Side chain swaps in a minibinder against a DUF2325 protein

The surface this binder covers is mainly one face of a helix, where exposed leucines lie among charged side chains, together with the loop leading into it and the edge of another helix. It belongs to a DUF2325 domain-containing protein from Bacillaceae. Every structure and binding outcome here is computed, not measured.

Target sequence: MCTIAIIGGSRESSIKKYVESRGVTILFHDGKMNRPSSKYRSMIRKADVVTLMIDALNHNSMKTARGIAKELKKPLVYTKGKGITLAIDLSLLEYEKQK

Starting binder, 81 residues: NPSSASSFSPDQVRRIPRIARRYLDNLERNAAAGGGSSPDYRPPSKEQVRNLRELVRRAEKGSSEDAQELVSLLDRILEKQ

This is the structural model for those sequences.
Amino acid sequence: MCTIAIIGGSRESSIKKYVESRGVTILFHDGKMNRPSSKYRSMIRKADVVTLMIDALNHNSMKTARGIAKELKKPLVYTKGKGITLAIDLSLLEYEKQK
Amino acid sequence: NPSSASSFSPDQVRRIPRIARRYLDNLERNAAAGGGSSPDYRPPSKEQVRNLRELVRRAEKGSSEDAQELVSLLDRILEKQ
């Protein structure tokens, strides 16, 4: 089982069926929280892969999330696309490459 | 493995091609549904997808070398974004 932290983008309601078919756990935040450092750290610590949806994150959220993921030595995936399902597949591939 | 210091484990050799196949299937499904993924993101070309699918087919037979080539090719293609 793989836990993917996705930061950025819209709600994940449209991916529920996709997540179930893959047997993965998604921890999702849209990246718009005030003082996100504690929340991002808790989320990233639980994750096997951290995925940043670049087109949907502001500069400060990106920098904060990236810094925490590097500190905790978590694999990072960056995606410019808006297809969350494609991002999940790329995240799973990154997870398998790192094992 | 071709005598390199690192190679994929048996589980990686089994899982990596399956994940890559799902990615390619979803990429094709998204294009067919007319839901063009993103104006700022250029997906792999039809020719690149065909080459990737051939590598997936070969890697699914359990070849660590083919799985490594698959990952390398996909990484190169996606870095051009």

At the start, binder helix 1 lays I16, I19, Y23 and L27 across target L86, L90, L92 and L93. Binder helix 3 adds L74 and L78 to that patch, and its D75 forms a salt bridge with target K97. Each round modifies the baseline, meaning the best design so far, and swaps carry forward only where stated.

1. Computationally, the binder carrying N26F binds comparably to the baseline. The asparagine in helix 1 hydrogen bonds to target Y18 and D89, whereas phenylalanine rests on target L86. The pose shifts and loses some other contacts, but gains backbone hydrogen bonds and a salt bridge from binder R22 to target D89, which may balance the losses.

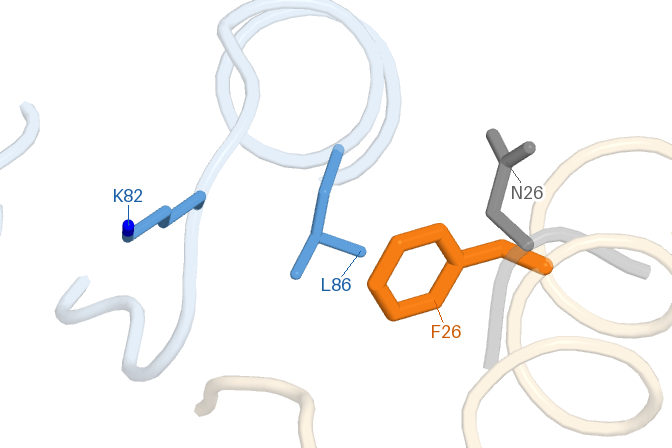
N26F near target K82 and L86, with the old side chain overlaid in gray, the new one in orange and target residues in blue. In every panel, a dashed line is a polar contact in that particular model; the description keeps to bonds found in a majority of the models.

2. Combining R15T, Y23R and S37I likely disfavors complex formation strongly. Binder R15 lay against target E96 and binder Y23 covered target L86, D89 and L90, while the loop serine had no stable partner. No reliable pose emerges. Putting charge over leucines is a plausible cause, though the swaps cannot be separated.

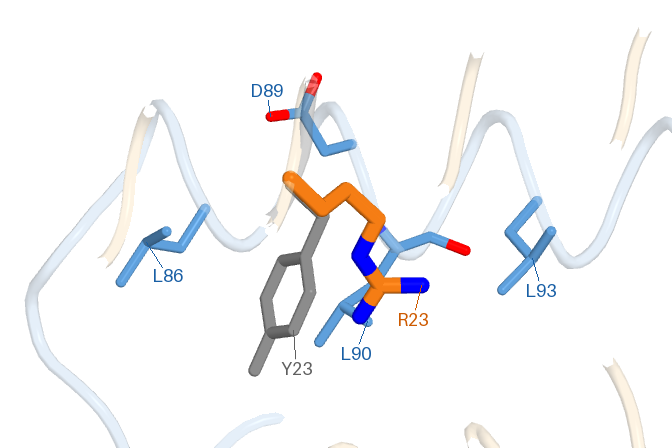
Y23R superimposed on the earlier pose, with target L86, D89, L90 and L93.

3. Q12N, Y23E and Y41Q together are a large predicted regression from the baseline. The placement becomes uncertain. Shortening binder Q12 could break its hydrogen bonds to the backbone of target E96 and K99, the new glutamate could repel target D89, and the binder loop loses the ring that lay on target K80 and G81.

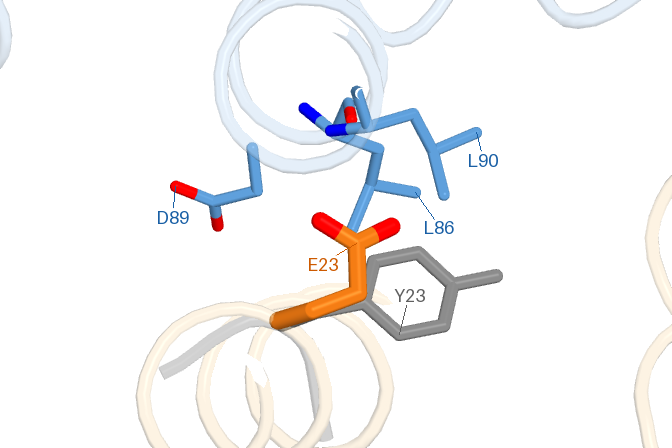
Y23E superimposed on the earlier pose, with target L86, D89 and L90.

4. It would seem that N26I leaves predicted affinity far lower. Isoleucine cannot replace the hydrogen bonds to target Y18 and D89, and no convincing pose appears. Phenylalanine lost those bonds too without a net penalty, so perhaps this shorter, branched side chain cannot support a compensating arrangement.

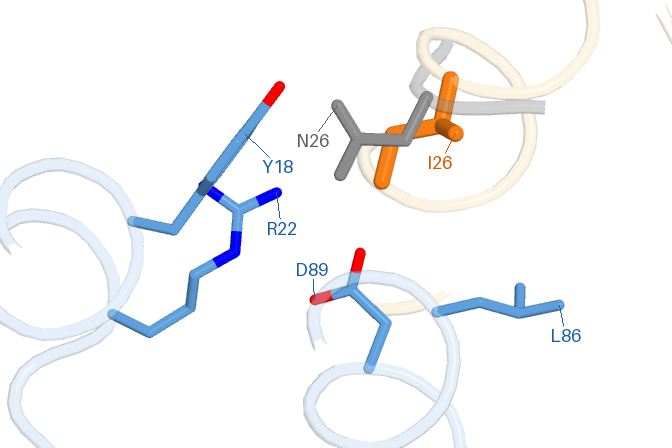
N26I with target Y18, R22, L86 and D89.

5. With L27E in place, the binder is predicted to underperform the baseline. The leucine in helix 1 sat against target L86, while glutamate finds no lasting partner and the binder docks differently. Losing a nonpolar pairing probably contributes.

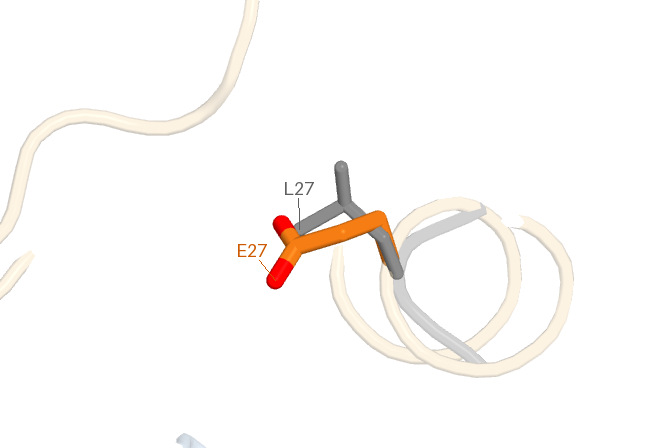
L27E with the old binder overlaid on the new pose and no target residue close enough to draw.

6. Grafting L74N onto the baseline leaves its modelled grip about unchanged. The helix 3 leucine touched target L93. In a different pose, asparagine meets target V77 and hydrogen bonds to the backbone of target L76 and Y78, so the tie says little about whether the original pose tolerates a polar residue here.

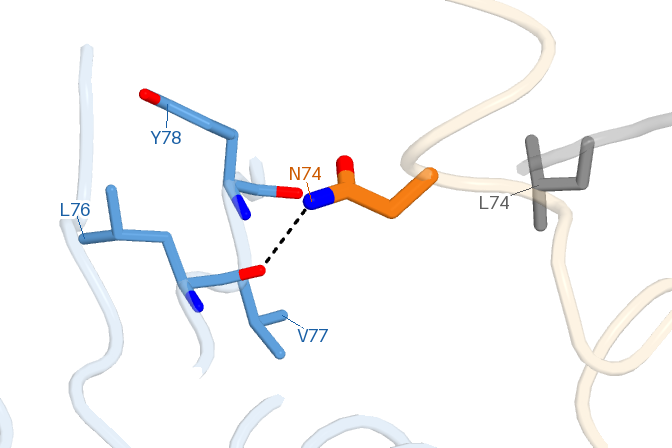
L74N in the new pose, with target L76, V77 and Y78.

7. Computationally, the binder carrying V13S compares favorably with the baseline, and the swap is kept. Neither valine nor serine at this helix 1 position holds a contact with the target, so the contacts do not explain the gain.

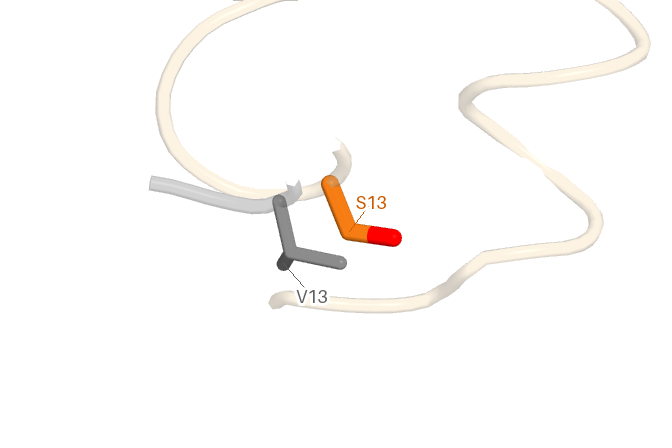
V13S, with no target residue within drawing range.

8. The set I19K, Y23F and S38Y likely disfavors complex formation by a wide margin. In a shifted pose, the lysine still reaches target L92 and L93 but not E96, the phenylalanine keeps its predecessor's partners, and the new loop tyrosine meets target G81. Binder N26 also gains a hydrogen bond to the backbone of target T85. Charge beside leucines or the missing hydroxyl could outweigh these additions, but neither is tested alone.

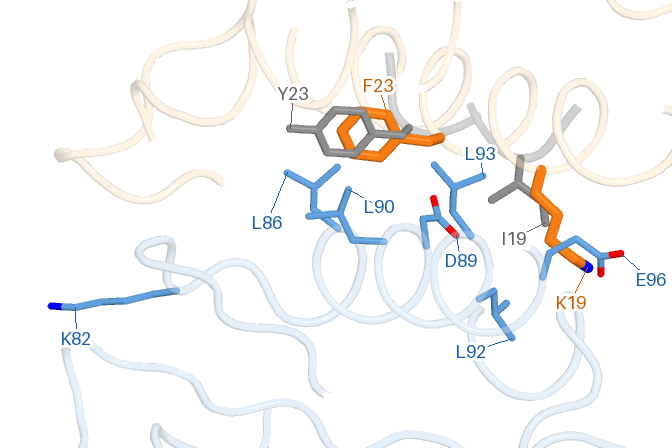
I19K and Y23F with target L86, D89, L90, L92, L93 and E96.

9. L27Y is a large computed regression from the baseline. The contact with target L86 disappears, and tyrosine has no consistent partner in the resulting, different pose. The ring may be too bulky for the place leucine occupied.

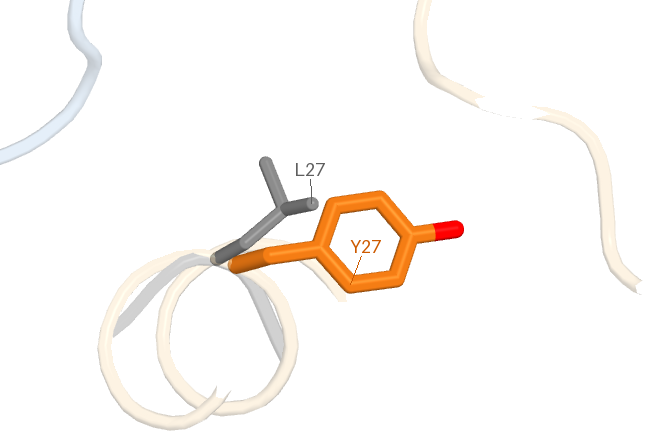
L27Y with the old binder overlaid on the new pose and no target residue near enough to show.

10. It would seem that Q12L, R22I and D75Q together leave predicted affinity lower. The binder docks differently, with the leucine on target L92, L93 and E96, the isoleucine on target L86 and the glutamine on target K97. Removing binder R22 ends a close approach to the similarly charged target R22, but the lost Q12 hydrogen bonds and D75 salt bridge may cost the binder more.

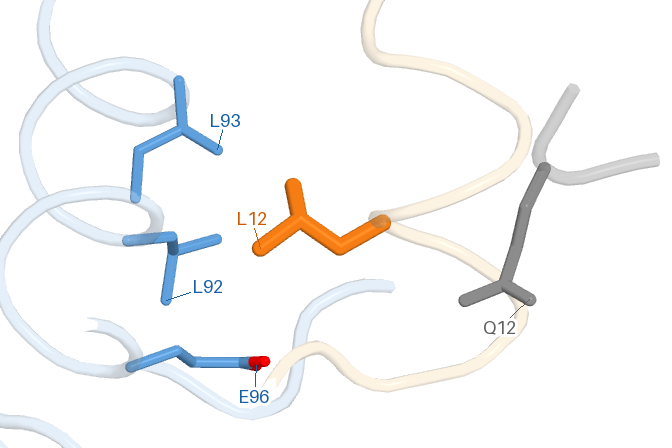
Q12L in the new pose, with target L92, L93 and E96.

11. With L78W in place, the binder is expected to roughly match the baseline. Tryptophan in helix 3 retains leucine's contact with target L90 and adds target V77 and Y78. The pose is different, which may offset whatever the larger ring contributes.

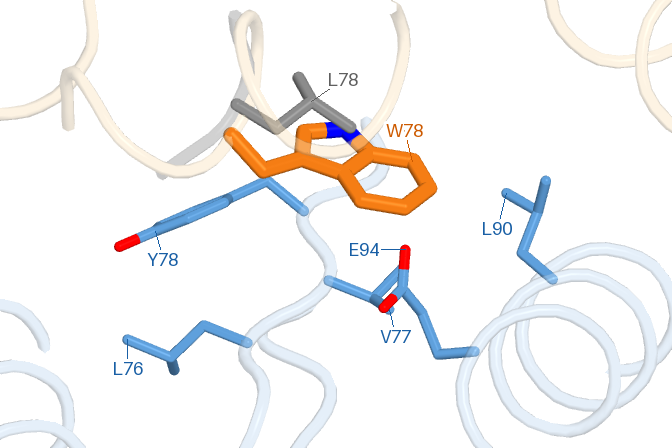
L78W in the new pose, with target V77, Y78 and L90.

12. Grafting Y23K onto the baseline greatly loosens its modelled grip, leaving no dependable pose. This swap isolates binder position 23. Tyrosine offers a broad face to target L86, D89 and L90, and a flexible, charged chain apparently cannot substitute, even with that aspartate available as a partner.

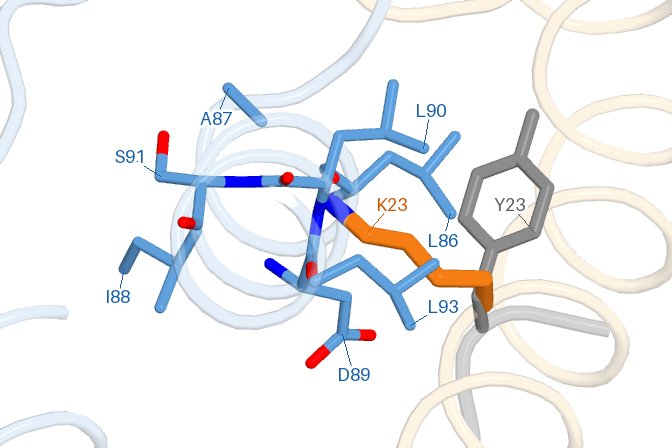
Y23K superimposed on the earlier pose, with target L86, D89, L90 and L93.

13. Computationally, the binder carrying R15I, Y23K and S38G compares very unfavorably with the baseline. Its position is unresolved. Isoleucine cannot keep the salt bridge that binder R15 now makes with target E96, and glycine may loosen the binder loop, but Y23K alone already produces a large loss.

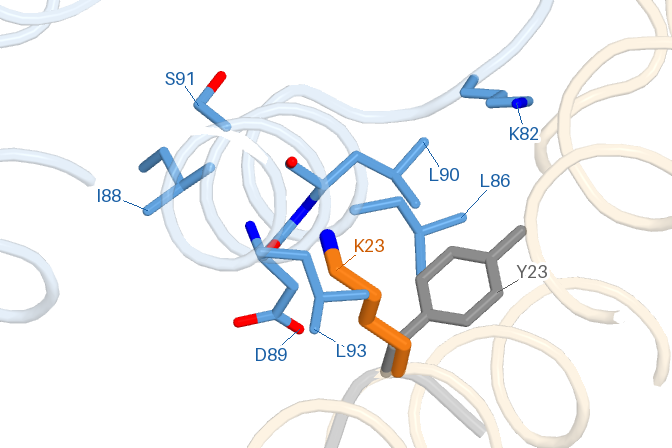
Y23K laid over the earlier pose, with target K82, L86, D89 and L90.

14. Together, R15M, I19L and A20Y likely disfavor complex formation severely. No trustworthy pose results. Methionine cannot form the salt bridge to target E96, leucine reshapes a side chain that fitted target L92, L93 and E96, and tyrosine adds bulk where alanine only grazed target L93. Any of these could contribute.

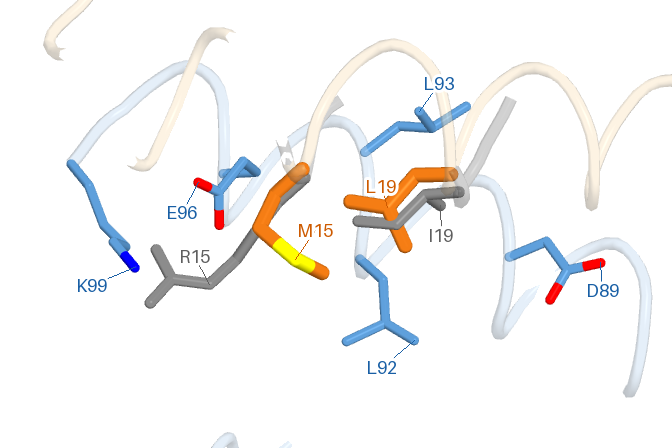
I19L and R15M with target L92, L93, E96 and K99.

15. L27R is a predicted step back from the baseline. Arginine still lies against target L86 in a shifted pose, presumably through its hydrocarbon stem. Alongside the glutamate and tyrosine results, this suggests that the site prefers a compact, nonpolar side chain.

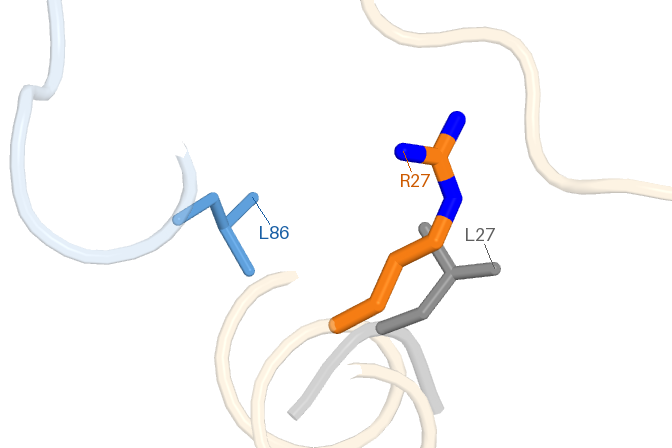
L27R beside target L86.

16. It would seem that I16E leaves computed affinity much lower. In the baseline, this helix 1 isoleucine rests against target E96. Glutamate would bring two negative charges together, a reasonable explanation, although there is no credible pose to check it against.

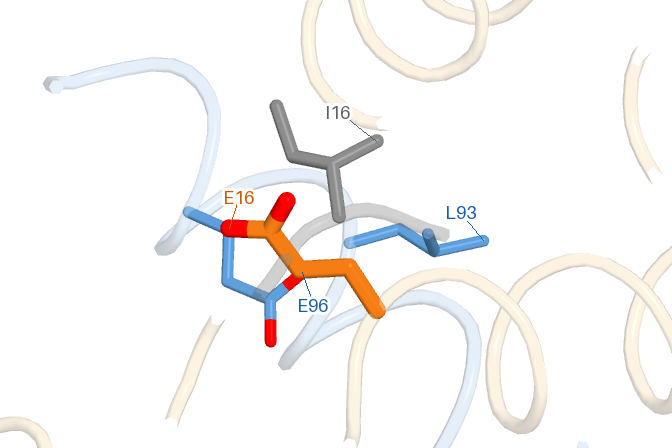
I16E with target L93 and E96.

17. With D40N in place, the binder is predicted to outperform the baseline, and the swap joins V13S. Both versions of this loop residue only brush target D55 and K80. Neutralizing it may ease repulsion from that aspartate, but the contacts themselves show no change.

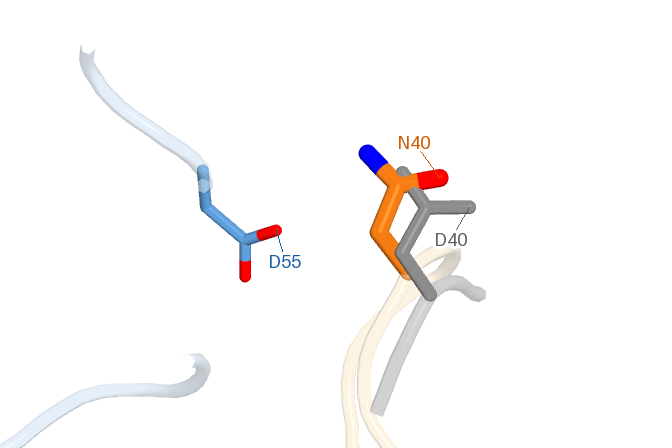
D40N near target D55.

18. Grafting F8Y, A20V and V56A onto the baseline improves its modelled grip, and all three carry forward. The new helix 1 valine settles on target L93, where alanine had no firm contact. Binder loop residue 8 still just skims target K97, and residue 56 in helix 2 has no regular target partner. Elsewhere, binder Q12 gains packing with target K99, binder R22 meets target Y18, and binder N30 hydrogen bonds to the backbone of target K82. A20V is a tempting explanation, but the credit belongs to the set.

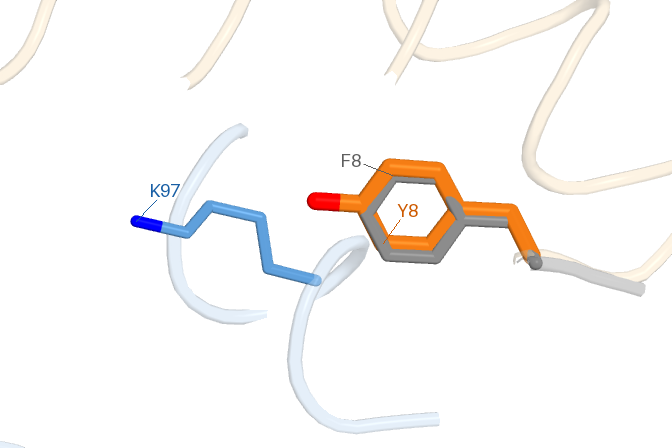
F8Y near target K97.

19. Computationally, the binder carrying V20W binds far less favorably than the baseline. Valine fitted against target L93, whereas the tryptophan variant has no well-defined placement. Crowding is the likely reason, consistent with the set containing A20Y.

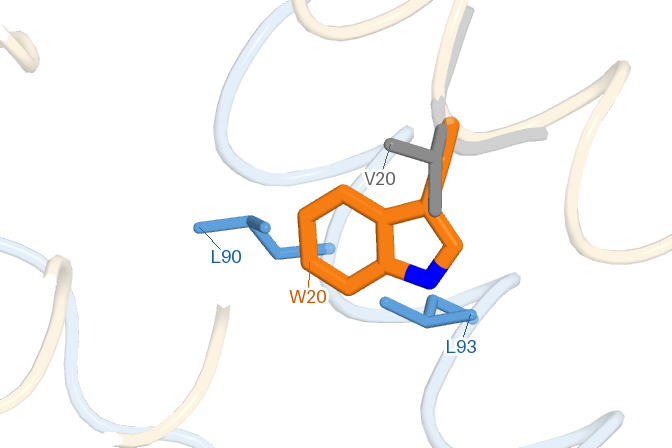
V20W superimposed on the earlier pose, with target L90 and L93.

The best design comes from round 18 and carries F8Y, V13S, A20V, D40N and V56A. It is predicted to bind far better than the start, with a confidently modelled interface.

Final sequence: NPSSASSYSPDQSRRIPRIVRRYLDNLERNAAAGGGSSPNYRPPSKEQVRNLRELARRAEKGSSEDAQELVSLLDRILEKQ

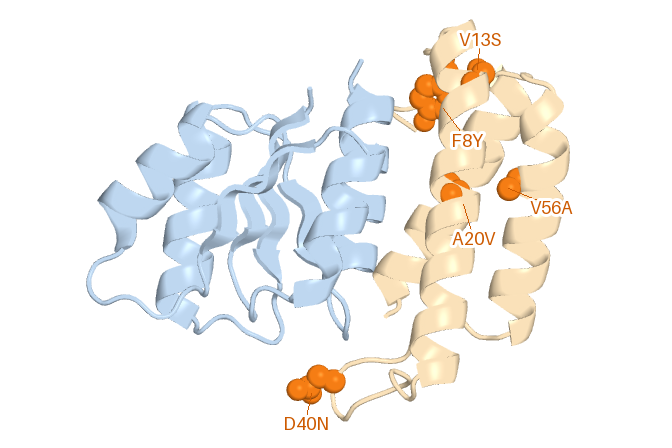
The final complex, with the target in pale blue, the binder in pale orange and side chains changed from the start as orange spheres.

Against this target, the predictions favor a closely fitted nonpolar stripe on binder helix 1. Binder I16, I19 and a modestly sized V20 gather around target L93, aromatic Y23 covers target L86 and L90, and binder L27 meets target L86. Single swaps argue against glutamate at 16, lysine at 23, tryptophan at 20, and charge or a tyrosine ring at 27.

Around that stripe, the favored design keeps polar partners: binder Q12 for the backbone of target E96 and K99, R15 for target E96, N26 for target Y18 and D89, N30 for the backbone of target K82, and D75 for target K97. Of these binder residues, only N26 is tested alone. Binder positions 74 and 78 appear more forgiving, though swaps there change the pose. Beyond the main contacts, the predictions prefer serine at binder position 13 and neutral asparagine over aspartate at 40.